The target was a nucleotidyltransferase domain-containing protein from Streptococcus.

Target sequence: MDKDSIIIEAMAGIELSLTMEKNAREKYKAIYNYIESKGLEYDFIPQGSFLIGTAIRPFRGDKDGNYDLDVLTISRSLKTMITPGEVKNKLGDCLKDNQIYANKLETEDENCWTLQYAEVSDGIGFALDLVPAVNEVVDNLIPYNDKIVFITQKSNNSYDWRRSNSLGFGDWFLDINKNFLTTELMERQSRSLIENHYYATIDDIPKYAYKTNLQRAIQFVKRHRDMFFSKNNGNKPSTILVTALITDSVKTTPFLSISDIISQFVKDFQSDSISIKKKSKVTNPVDSFDNLADGMTSRDWQAINDWIVKLGELINSTNERNIKLSLQRNINPKAFGDLSKITTKNIVPVKPWRAVID

Starting binder: SKKEKAKKAFEKLKKKLRKIKKNGGSTEDLDKAASKEDESEYSNPKLVMEAFLMYFRKAKSEGKLDPDELQVFQAAFLFILKLFQ

In silico complex, binder last:
């Protein structure tokens, strides 16, 4: 049984479609052009899952939820010449001056302005998160610190700066991700690009036509998280926390399969669980002063432990039919068709949750 | 001729990246060097990728993809991908 091939097949329905990606890029360019036309000097830089190629269709309630594009909107003003309130509100006021964007704006969030777009593809909506920021002169002697920005933060009608190294996190992830750029992946992607007429013109949002095993493992784990916490009590862990933990587990072990990456993450998480619970601390790999687990309670960590147990049961399963059923339940309900019509040719001699026997 | 121009462009890139690797360059050094290339010299990305694939398959079949050479091909591949943006 090739477990990775079965996982990849299930994941085909939970990645963003070409239409969804095109929509995000069009909305990105349209709003950038609008803001520029009003004489505002902001640079747009994608961050988060679009930057690192780990975007998925989120799962919320009982179906696929809206997907998001997260964008740093960096004022060209010097930090010393502008207040955080000015940076955030100049952008917000500009959006409100356009009837179309004003109708799409959500209530002002702590760190961003969010534009909600109605159903774009397959009944699934899109959200554009604009995170106002300024540059700062930073110490370039520390790895990955050359792109630190200060984002705006609203609290109780006041505005403050908050340091953010989301771009440095992206650089850190992508450097490790190169270790998963296998000869087979490079050959497949090269052939595909040669044989297919490729995509329309693109701005600053990276294109990941084929994913590495690391990118796919993160997509898988994020989707499993979403579906687990849609059915179970508890606060789901943040995407940056999950991404950092998975990436850290495999940063020195290149060319692992998708299932081996996930297994290594589960193993490492479970071996460290007492230390993590007691400390409630997961240091950002590119910011030693940033705790990715900040504000998490012991109840939150227990819910994450329960989730990791279920993830481990899936990834350690050895029966192909049981794996496909679990993937339908926990990843993609539309995968593999109707498994009730498939004859069970091999009766599992023990319960399906048992580990593979060598 | 278009094919020869693309082939020569890829050979120039590969030679540049190999020199950096011979001088002890890191993967970051390779990526920085690739990012400084004049994209107008790579005006036909499909033909540049065809050249990449030809040399890559040759190196693979000859058993010449040691870790340093693999890093050179990885950096070149990532640069060529940007041309399809």
């Amino acid at each position: 049984m090739d477990k990775d091939s079965i996982i990849i097949e299930a994941m085909a329905g939970i990645e963003l479609s070409l239409t969804m990606e095109k929509n995000a890029r069009e909305k990105y360019k349209a709003i950038y052009n609008y803001i520029e036309s009003k004489g505002l000097e902001y640079d747009f830089i994608p961050q988060g899952s679009f930057l690192i190629g780990t975007a998925i269709r989120p799962f919320r309630g009982d179906k696929d939820g809206n997907y998001d594009l997260d964008v740093l909107t960096i004022s060209r003003s010097l930090k010393t010449m502008i207040t955080p309130g000015e940076v955030k509100n100049k952008l917000g006021d500009c959006l409100k001056d356009n009837q179309i964007y004003a109708n799409k704006l959500e209530t002002e969030d702590e760190n961003c302005w969010t534009l909600q777009y109605a159903e774009v593809s397959d009944g699934i909506g899109f959200a554009l998160d604009l995170v106002p920021a300024v540059n700062e002169v930073v110490d370039n002697l520390i790895p990955y610190n050359d792109k630190i920005v200060f984002i705006t933060q609203k609290s109780n009608n006041s505005y403050d700066w908050r340091r953010s190294n989301s771009l440095g996190f992206g650089d850190w992830f992508l450097d490790i991700n190169k270790n998963f750029l296998t000869t087979e992946l490079m050959e497949r992607q090269s052939r595909s690009l040669i044989e297919n007429h490729y995509y329309a013109t693109i701005d600053d949002i990276p294109k990941y036509a084929y994913k590495t095993n690391l990118q796919r493992a993160i997509q898988f784990v994020k989707r499993h998280r979403d579906m687990f916490f849609s059915k179970n009590n508890g606060n789901k862990p943040s995407t940056i926390l999950v991404t950092a933990l998975i990436t850290d587990s495999v940063k020195t072990t290149p060319f692992l399969s998708i299932s081996d990456i996930i297994s290594q993450f589960v193993k490492d998480f479970q071996s460290d669980s007492i230390s993590i619970k007691k400390k409630s601390k997961v240091t950002n790999p590119v910011d030693s002063f940033d705790n990715l687990a900040d504000g998490m309670t012991s109840r939150d960590w227990q819910a994450i432990n329960d989730w990791i147990v279920k993830l481990g049961e899936l990834i350690n399963s050895t029966n192909e039919r049981n794996i496909k059923l679990s993937l339908q339940r926990n990843i993609n309900p539309k995968a593999f068709g109707d498994l009730s019509k498939i004859t069970t040719k091999n009766i599992v001699p023990v319960k399906p949750w048992r580990a593979v026997i060598d | 001729s278009k094919k020869e121009k693309a082939k020569k462009a890829f050979e120039k890139l590969k030679k540049k990246l190999r020199k950096i690797k011979k001088n002890g360059g890191s993967t970051e050094d390779l990526d920085k060097a690739a990012s400084k290339e004049d994209e107008s010299e790579y005006s036909n990305p499909k033909l540049v990728m065809e050249a990449f694939l030809m040399y890559f398959r040759k190196a693979k079949s000859e058993g010449k993809l040691d870790p340093d050479e693999l890093q050179v091909f990885q950096a070149a591949f990532l640069f060529i991908l940007k041309l399809f943006q």

All structures and changes in binding described here were computed, and none was checked by experiment.

Round 1 applied D31M/M49L to the starting binder, the first incumbent. D31, in helix 2, had formed a salt bridge with target K178, and M49, in helix 3, had rested against target S190 and I194. The variant came out behind in the prediction and was dropped. M31 touched K178 without pairing with its charge, and L49 added target L193, while binder F52, Q74 and F84 each lost packing. The branched leucine may have disturbed its neighbors, although the two edits could not be separated.

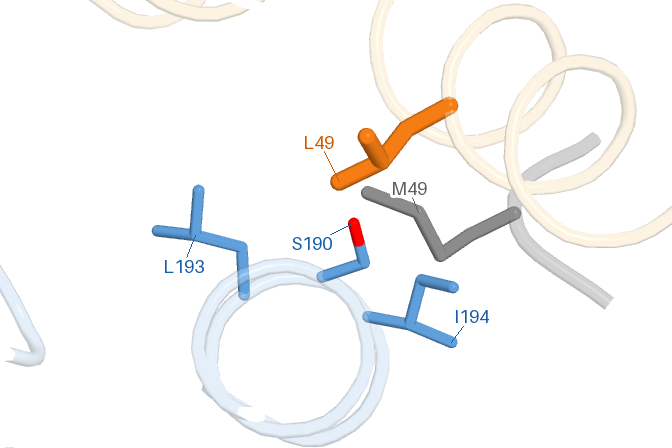
M49L beside target S190, L193 and I194, with the old side chain gray, the new one orange and target residues blue. These views use one predicted model apiece and draw its polar contacts as dashes; the discussion ignores those that don't recur across predictions.

Round 2 introduced L70P/F77E in helix 4. L70 had grazed target T183 and M186, and F77 had lain against target L181, M186 and Q189. In the prediction, this pair came out far behind the incumbent. The variant could not be placed reliably on the target, leaving its contacts unknown. Proline could have distorted the helix, and glutamate would have brought a charge to a largely nonpolar patch.

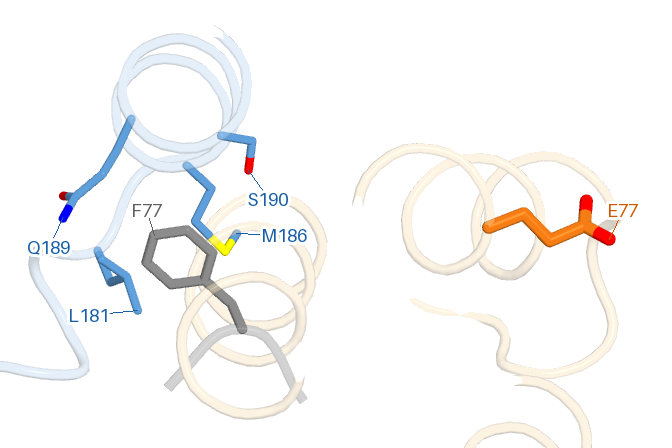
F77E superimposed on the incumbent's pose, with target L181, M186, Q189 and S190.

In round 3, D31S/Q74K changed the aspartate paired with target K178 and a helix 4 glutamine that had contacted target L181 and M186, hydrogen-bonding to the L181 backbone. The variant came out ahead in the prediction and became the incumbent. S31 only brushed K178, K74 kept the packing without that hydrogen bond in this model, and binder F84 gained contact with target A200. The salt bridge thus appeared dispensable, and lysine's long aliphatic stem may have suited the nonpolar surface.

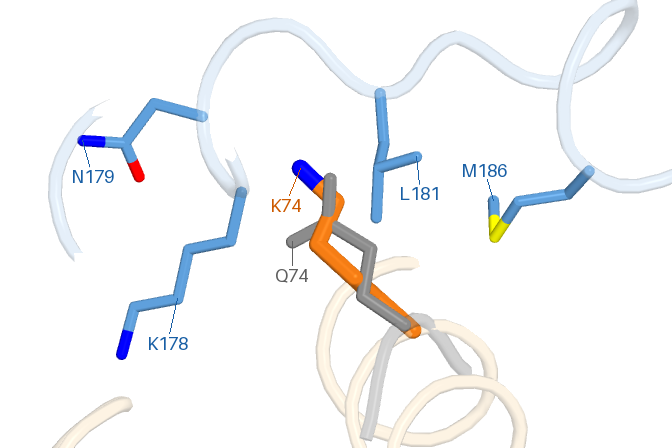
Q74K with target K178, N179, L181 and M186.

Round 4 tested E39K/L81Q. E39, in a loop, had made no lasting target contact, and L81, in helix 4, had only skimmed target Q189 and L193. The pair came out ahead in the prediction, and both edits were carried forward. K39 likewise found no steady partner, but Q81 hydrogen-bonded to Q189, and binder F77 extended its contacts to target S190. Trading a marginal nonpolar contact for a hydrogen bond was a plausible cause, though the charge reversal might also have contributed.

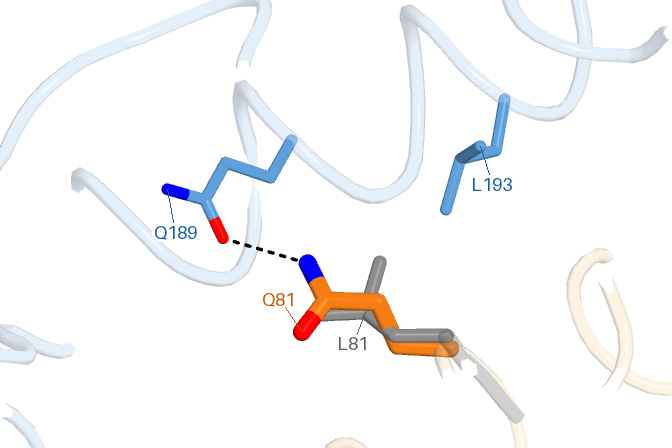
L81Q with target Q189 and L193.

The edits in round 5 were K60H/F77L. K60, in helix 3, had formed a salt bridge with target E187, while F77 had spanned target L181, M186, Q189 and S190. The prediction put the variant far behind, and the incumbent stayed. H60 lost the bridge and merely grazed target T183, and L77 retained only M186. Other helix 4 contacts shifted, with both gains and losses. A mostly neutral histidine probably could not replace lysine's charge, nor leucine the breadth of the ring.

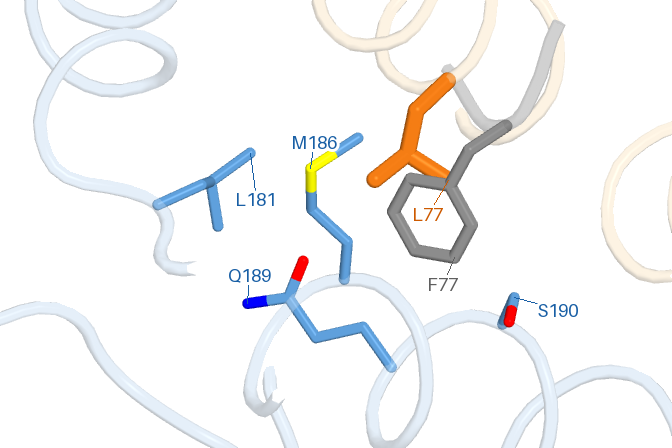
F77L with target L181, M186, Q189 and S190.

Round 6 placed P45Y/R57W in helix 3. P45 had lightly touched target I202. R57 had lain against target E187 and formed a salt bridge with it, despite the nearby positive charge of target R191. This variant came out far behind in the prediction. Y45 made no steady contact, W57 scarcely reached E187 and R191, and binder F84 lost both its contact with target A200 and a backbone hydrogen bond to target D203. Removal of the salt bridge was a likely contributor.

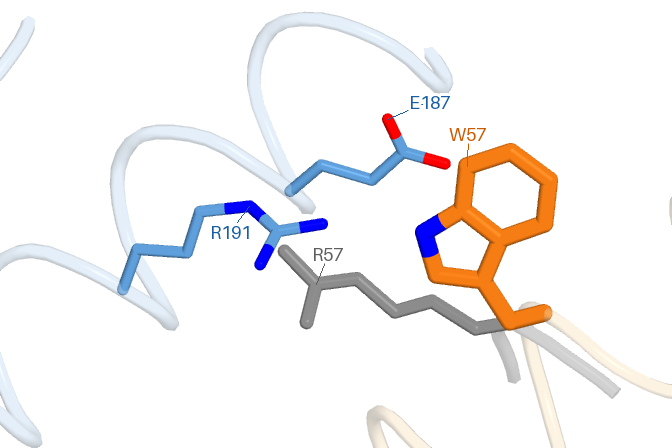
R57W with target E187 and R191.

Round 7, R57A/F84L, replaced the same E187-paired arginine along with F84 of helix 4, which had contacted target L193 and A200 and bonded backbone to backbone with target D203. The result fell far behind in the prediction. A57 hardly touched E187, and L84 kept L193 but exchanged A200 and D203 for target H197. Added packing by binder F56 and Q81 apparently could not make up for the missing charge and ring.

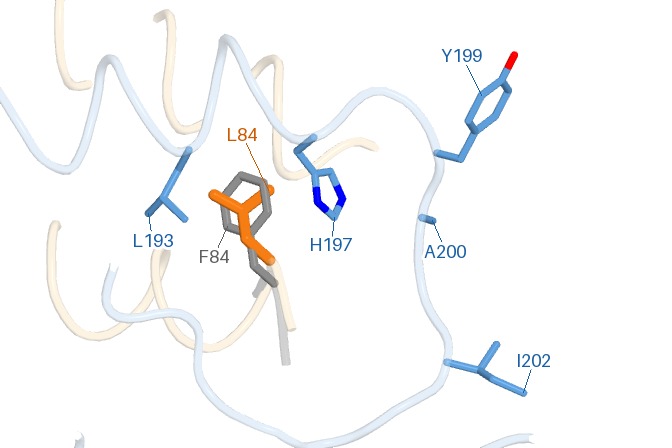
F84L with target L193, H197, Y199, A200 and I202.

Round 8 tried E50I/R57Y in helix 3, where E50 had leaned on target I194 and R57 had paired with target E187. Against the incumbent, the variant came out far behind in the prediction. I50 still met I194. Y57 contacted E187 and target R191, hydrogen-bonding to the latter, while binder L53 lost E187. As with tryptophan and alanine, the result suggested that the salt bridge was worth more than relief from repulsion by R191.

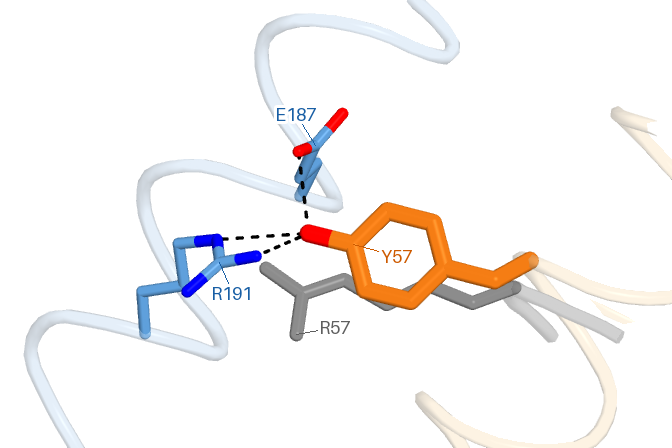
R57Y with target E187 and R191.

In round 9 the edits were K46P/Q85N. K46, in helix 3, had contacted target I194 and hydrogen-bonded to its backbone, and the C-terminal Q85 had rested on target P206. The pair came out behind in the prediction and was not kept. P46 touched target H197 instead, and N85 had no steady partner. Binder Q81 gained target L193, but binder L53 lost I194 and binder F84 lost target A200 and D203. Proline's inability to donate a hydrogen bond and asparagine's shorter reach could both have mattered.

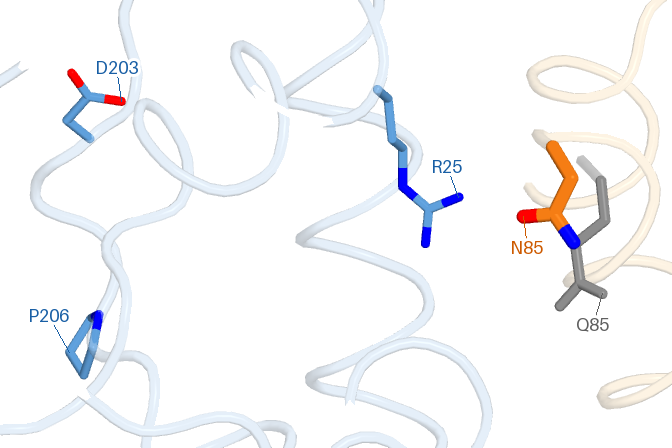
Q85N with target R25, D203 and P206.

Round 10 examined S35A/F52W. S35, in helix 2, had lacked any persistent target contact, and F52, in helix 3, had sat against target S190. The prediction placed this variant ahead, making it the incumbent. A35 also lacked a steady partner, whereas W52 kept S190 and reached target M186 as well. The larger ring plausibly covered more nonpolar surface, and alanine may have stabilized its helix.

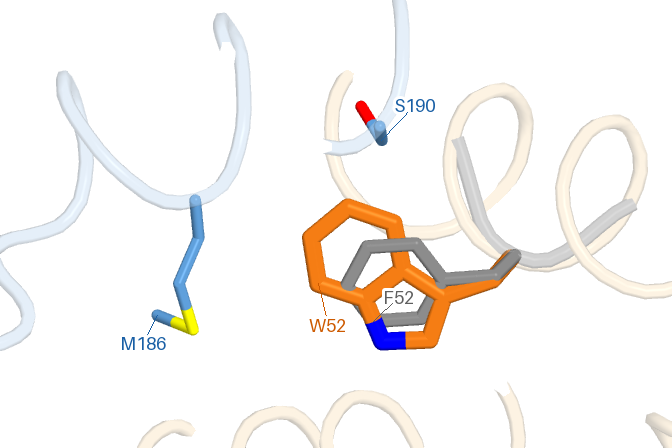
F52W with target M186 and S190.

Round 11 altered the binder's C-terminal end with L83M/Q85M. L83, in helix 4, had brushed target I202, and Q85 had contacted target P206. The variant came out far behind in the prediction. Neither methionine engaged the target steadily. Binder K82 gained a salt bridge with target D171 but also approached the like charge of target K147. Binder M49 lost target L193, binder F84 lost target A200, and binder K74 lost a hydrogen bond to the target K178 backbone. These scattered changes suggested a shift in how the binder sat.

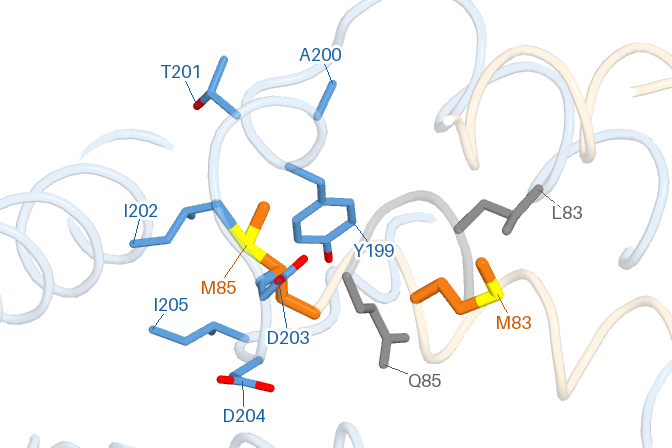
L83M/Q85M with the target stretch from Y199 to I205.

Round 12 made the edits F56T/F84L. F56, in helix 3, had covered target T183 and M186, and F84 had engaged target L193, A200 and D203. In the prediction the pair finished far behind the incumbent. T56 only grazed T183, and L84 kept L193 alone. Binder S31 lost a hydrogen bond to target K178, and binder M49 and R57 lost some packing. The smaller side chains probably left uncovered the surfaces that the rings had filled.

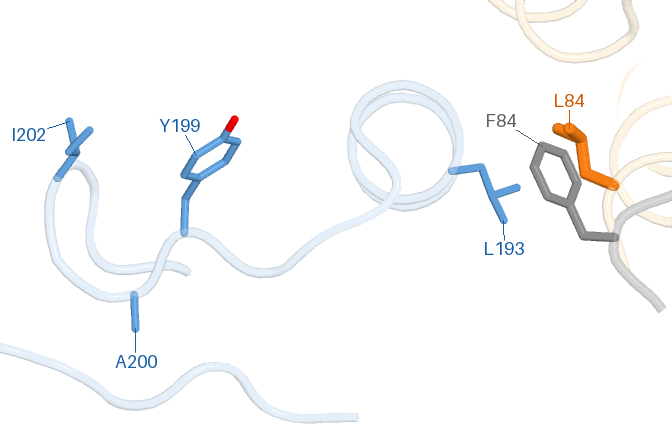
F84L with target L193, Y199, A200 and I202.

In round 13, L53R/L78Q replaced a helix 3 leucine that had lain against target E187 and I194 and a helix 4 leucine that had met target K178 and L181. The variant came out far behind in the prediction. No dependable bound arrangement emerged, so contacts could not explain the result. Arginine may have been too long and too close to target R191, and glutamine too polar for L181.

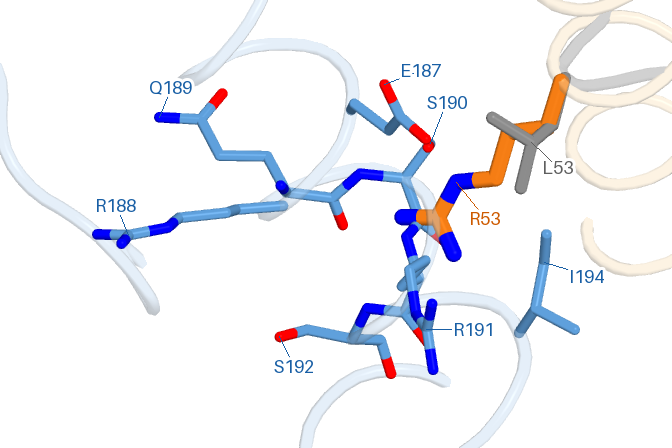
L53R superimposed on the incumbent's pose, with target E187 through S192 and I194.

Round 14 tested K60E/Q85D, at the lysine bridging to target E187 and the glutamine touching target P206. These edits came out far behind in the prediction and were discarded. E60 faced E187 with a like charge, and D85 made no steady contact. Binder K46 gained target H197 but lost its hydrogen bond to target I194, and binder M49 and R57 lost some packing. Turning an attraction into a repulsion was the simplest explanation, although the terminal edit may have added to the cost.

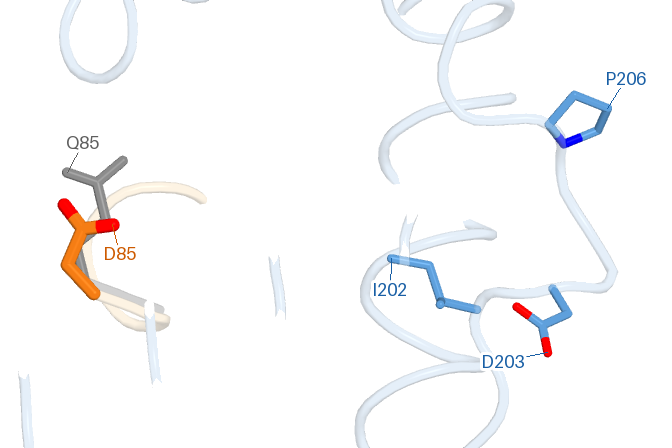
Q85D with target I202, D203 and P206.

The best design overall was the round 10 incumbent, carrying D31S/S35A/E39K/F52W/Q74K/L81Q. It came out far ahead of the starting binder in the prediction, and its interface was modelled with confidence.

Final binder: SKKEKAKKAFEKLKKKLRKIKKNGGSTEDLSKAAAKEDKSEYSNPKLVMEAWLMYFRKAKSEGKLDPDELQVFKAAFLFIQKLFQ

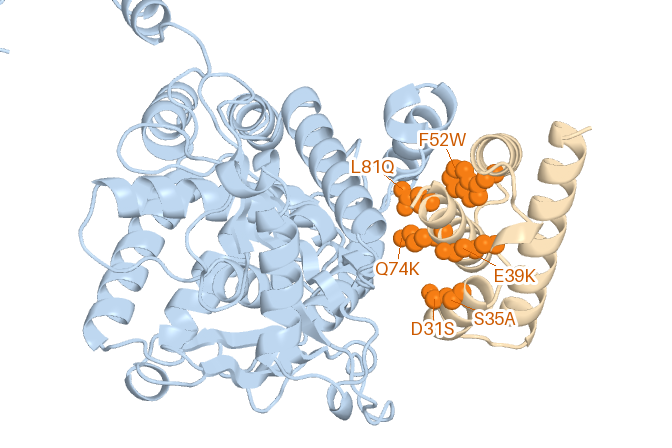
The final complex, with the target pale blue, the binder pale orange and side chains that differ from the start as orange spheres.

The predictions favored a binder that covered the target's nonpolar surface with large side chains from helices 3 and 4. Binder W52, F56 and F77 gathered around target M186, binder M49 and L53 met target I194, and binder L78 met target L181. Binder F84 contacted target L193 and A200 while its backbone bonded to target D203. Positive charge was favored at binder R57 and K60, both paired with target E187. Polar residues supplied further hydrogen bonds: binder S31 to target K178, binder K46 to the target I194 backbone, binder K74 to the target K178 and L181 backbones, and binder Q81 to target Q189.

On the binder, the predictions disfavored shrinking the rings at positions 56, 77 and 84, removing the positive charge at 57 or 60, and putting polar or charged residues at 53, 77 or 78. Variants with proline at 46 or 70, or with Q85 replaced, also fell behind. Because every round changed two residues, none of these preferences was isolated; those at binder R57, K60, F77, F84 and Q85 had the most support, having recurred with different partner edits.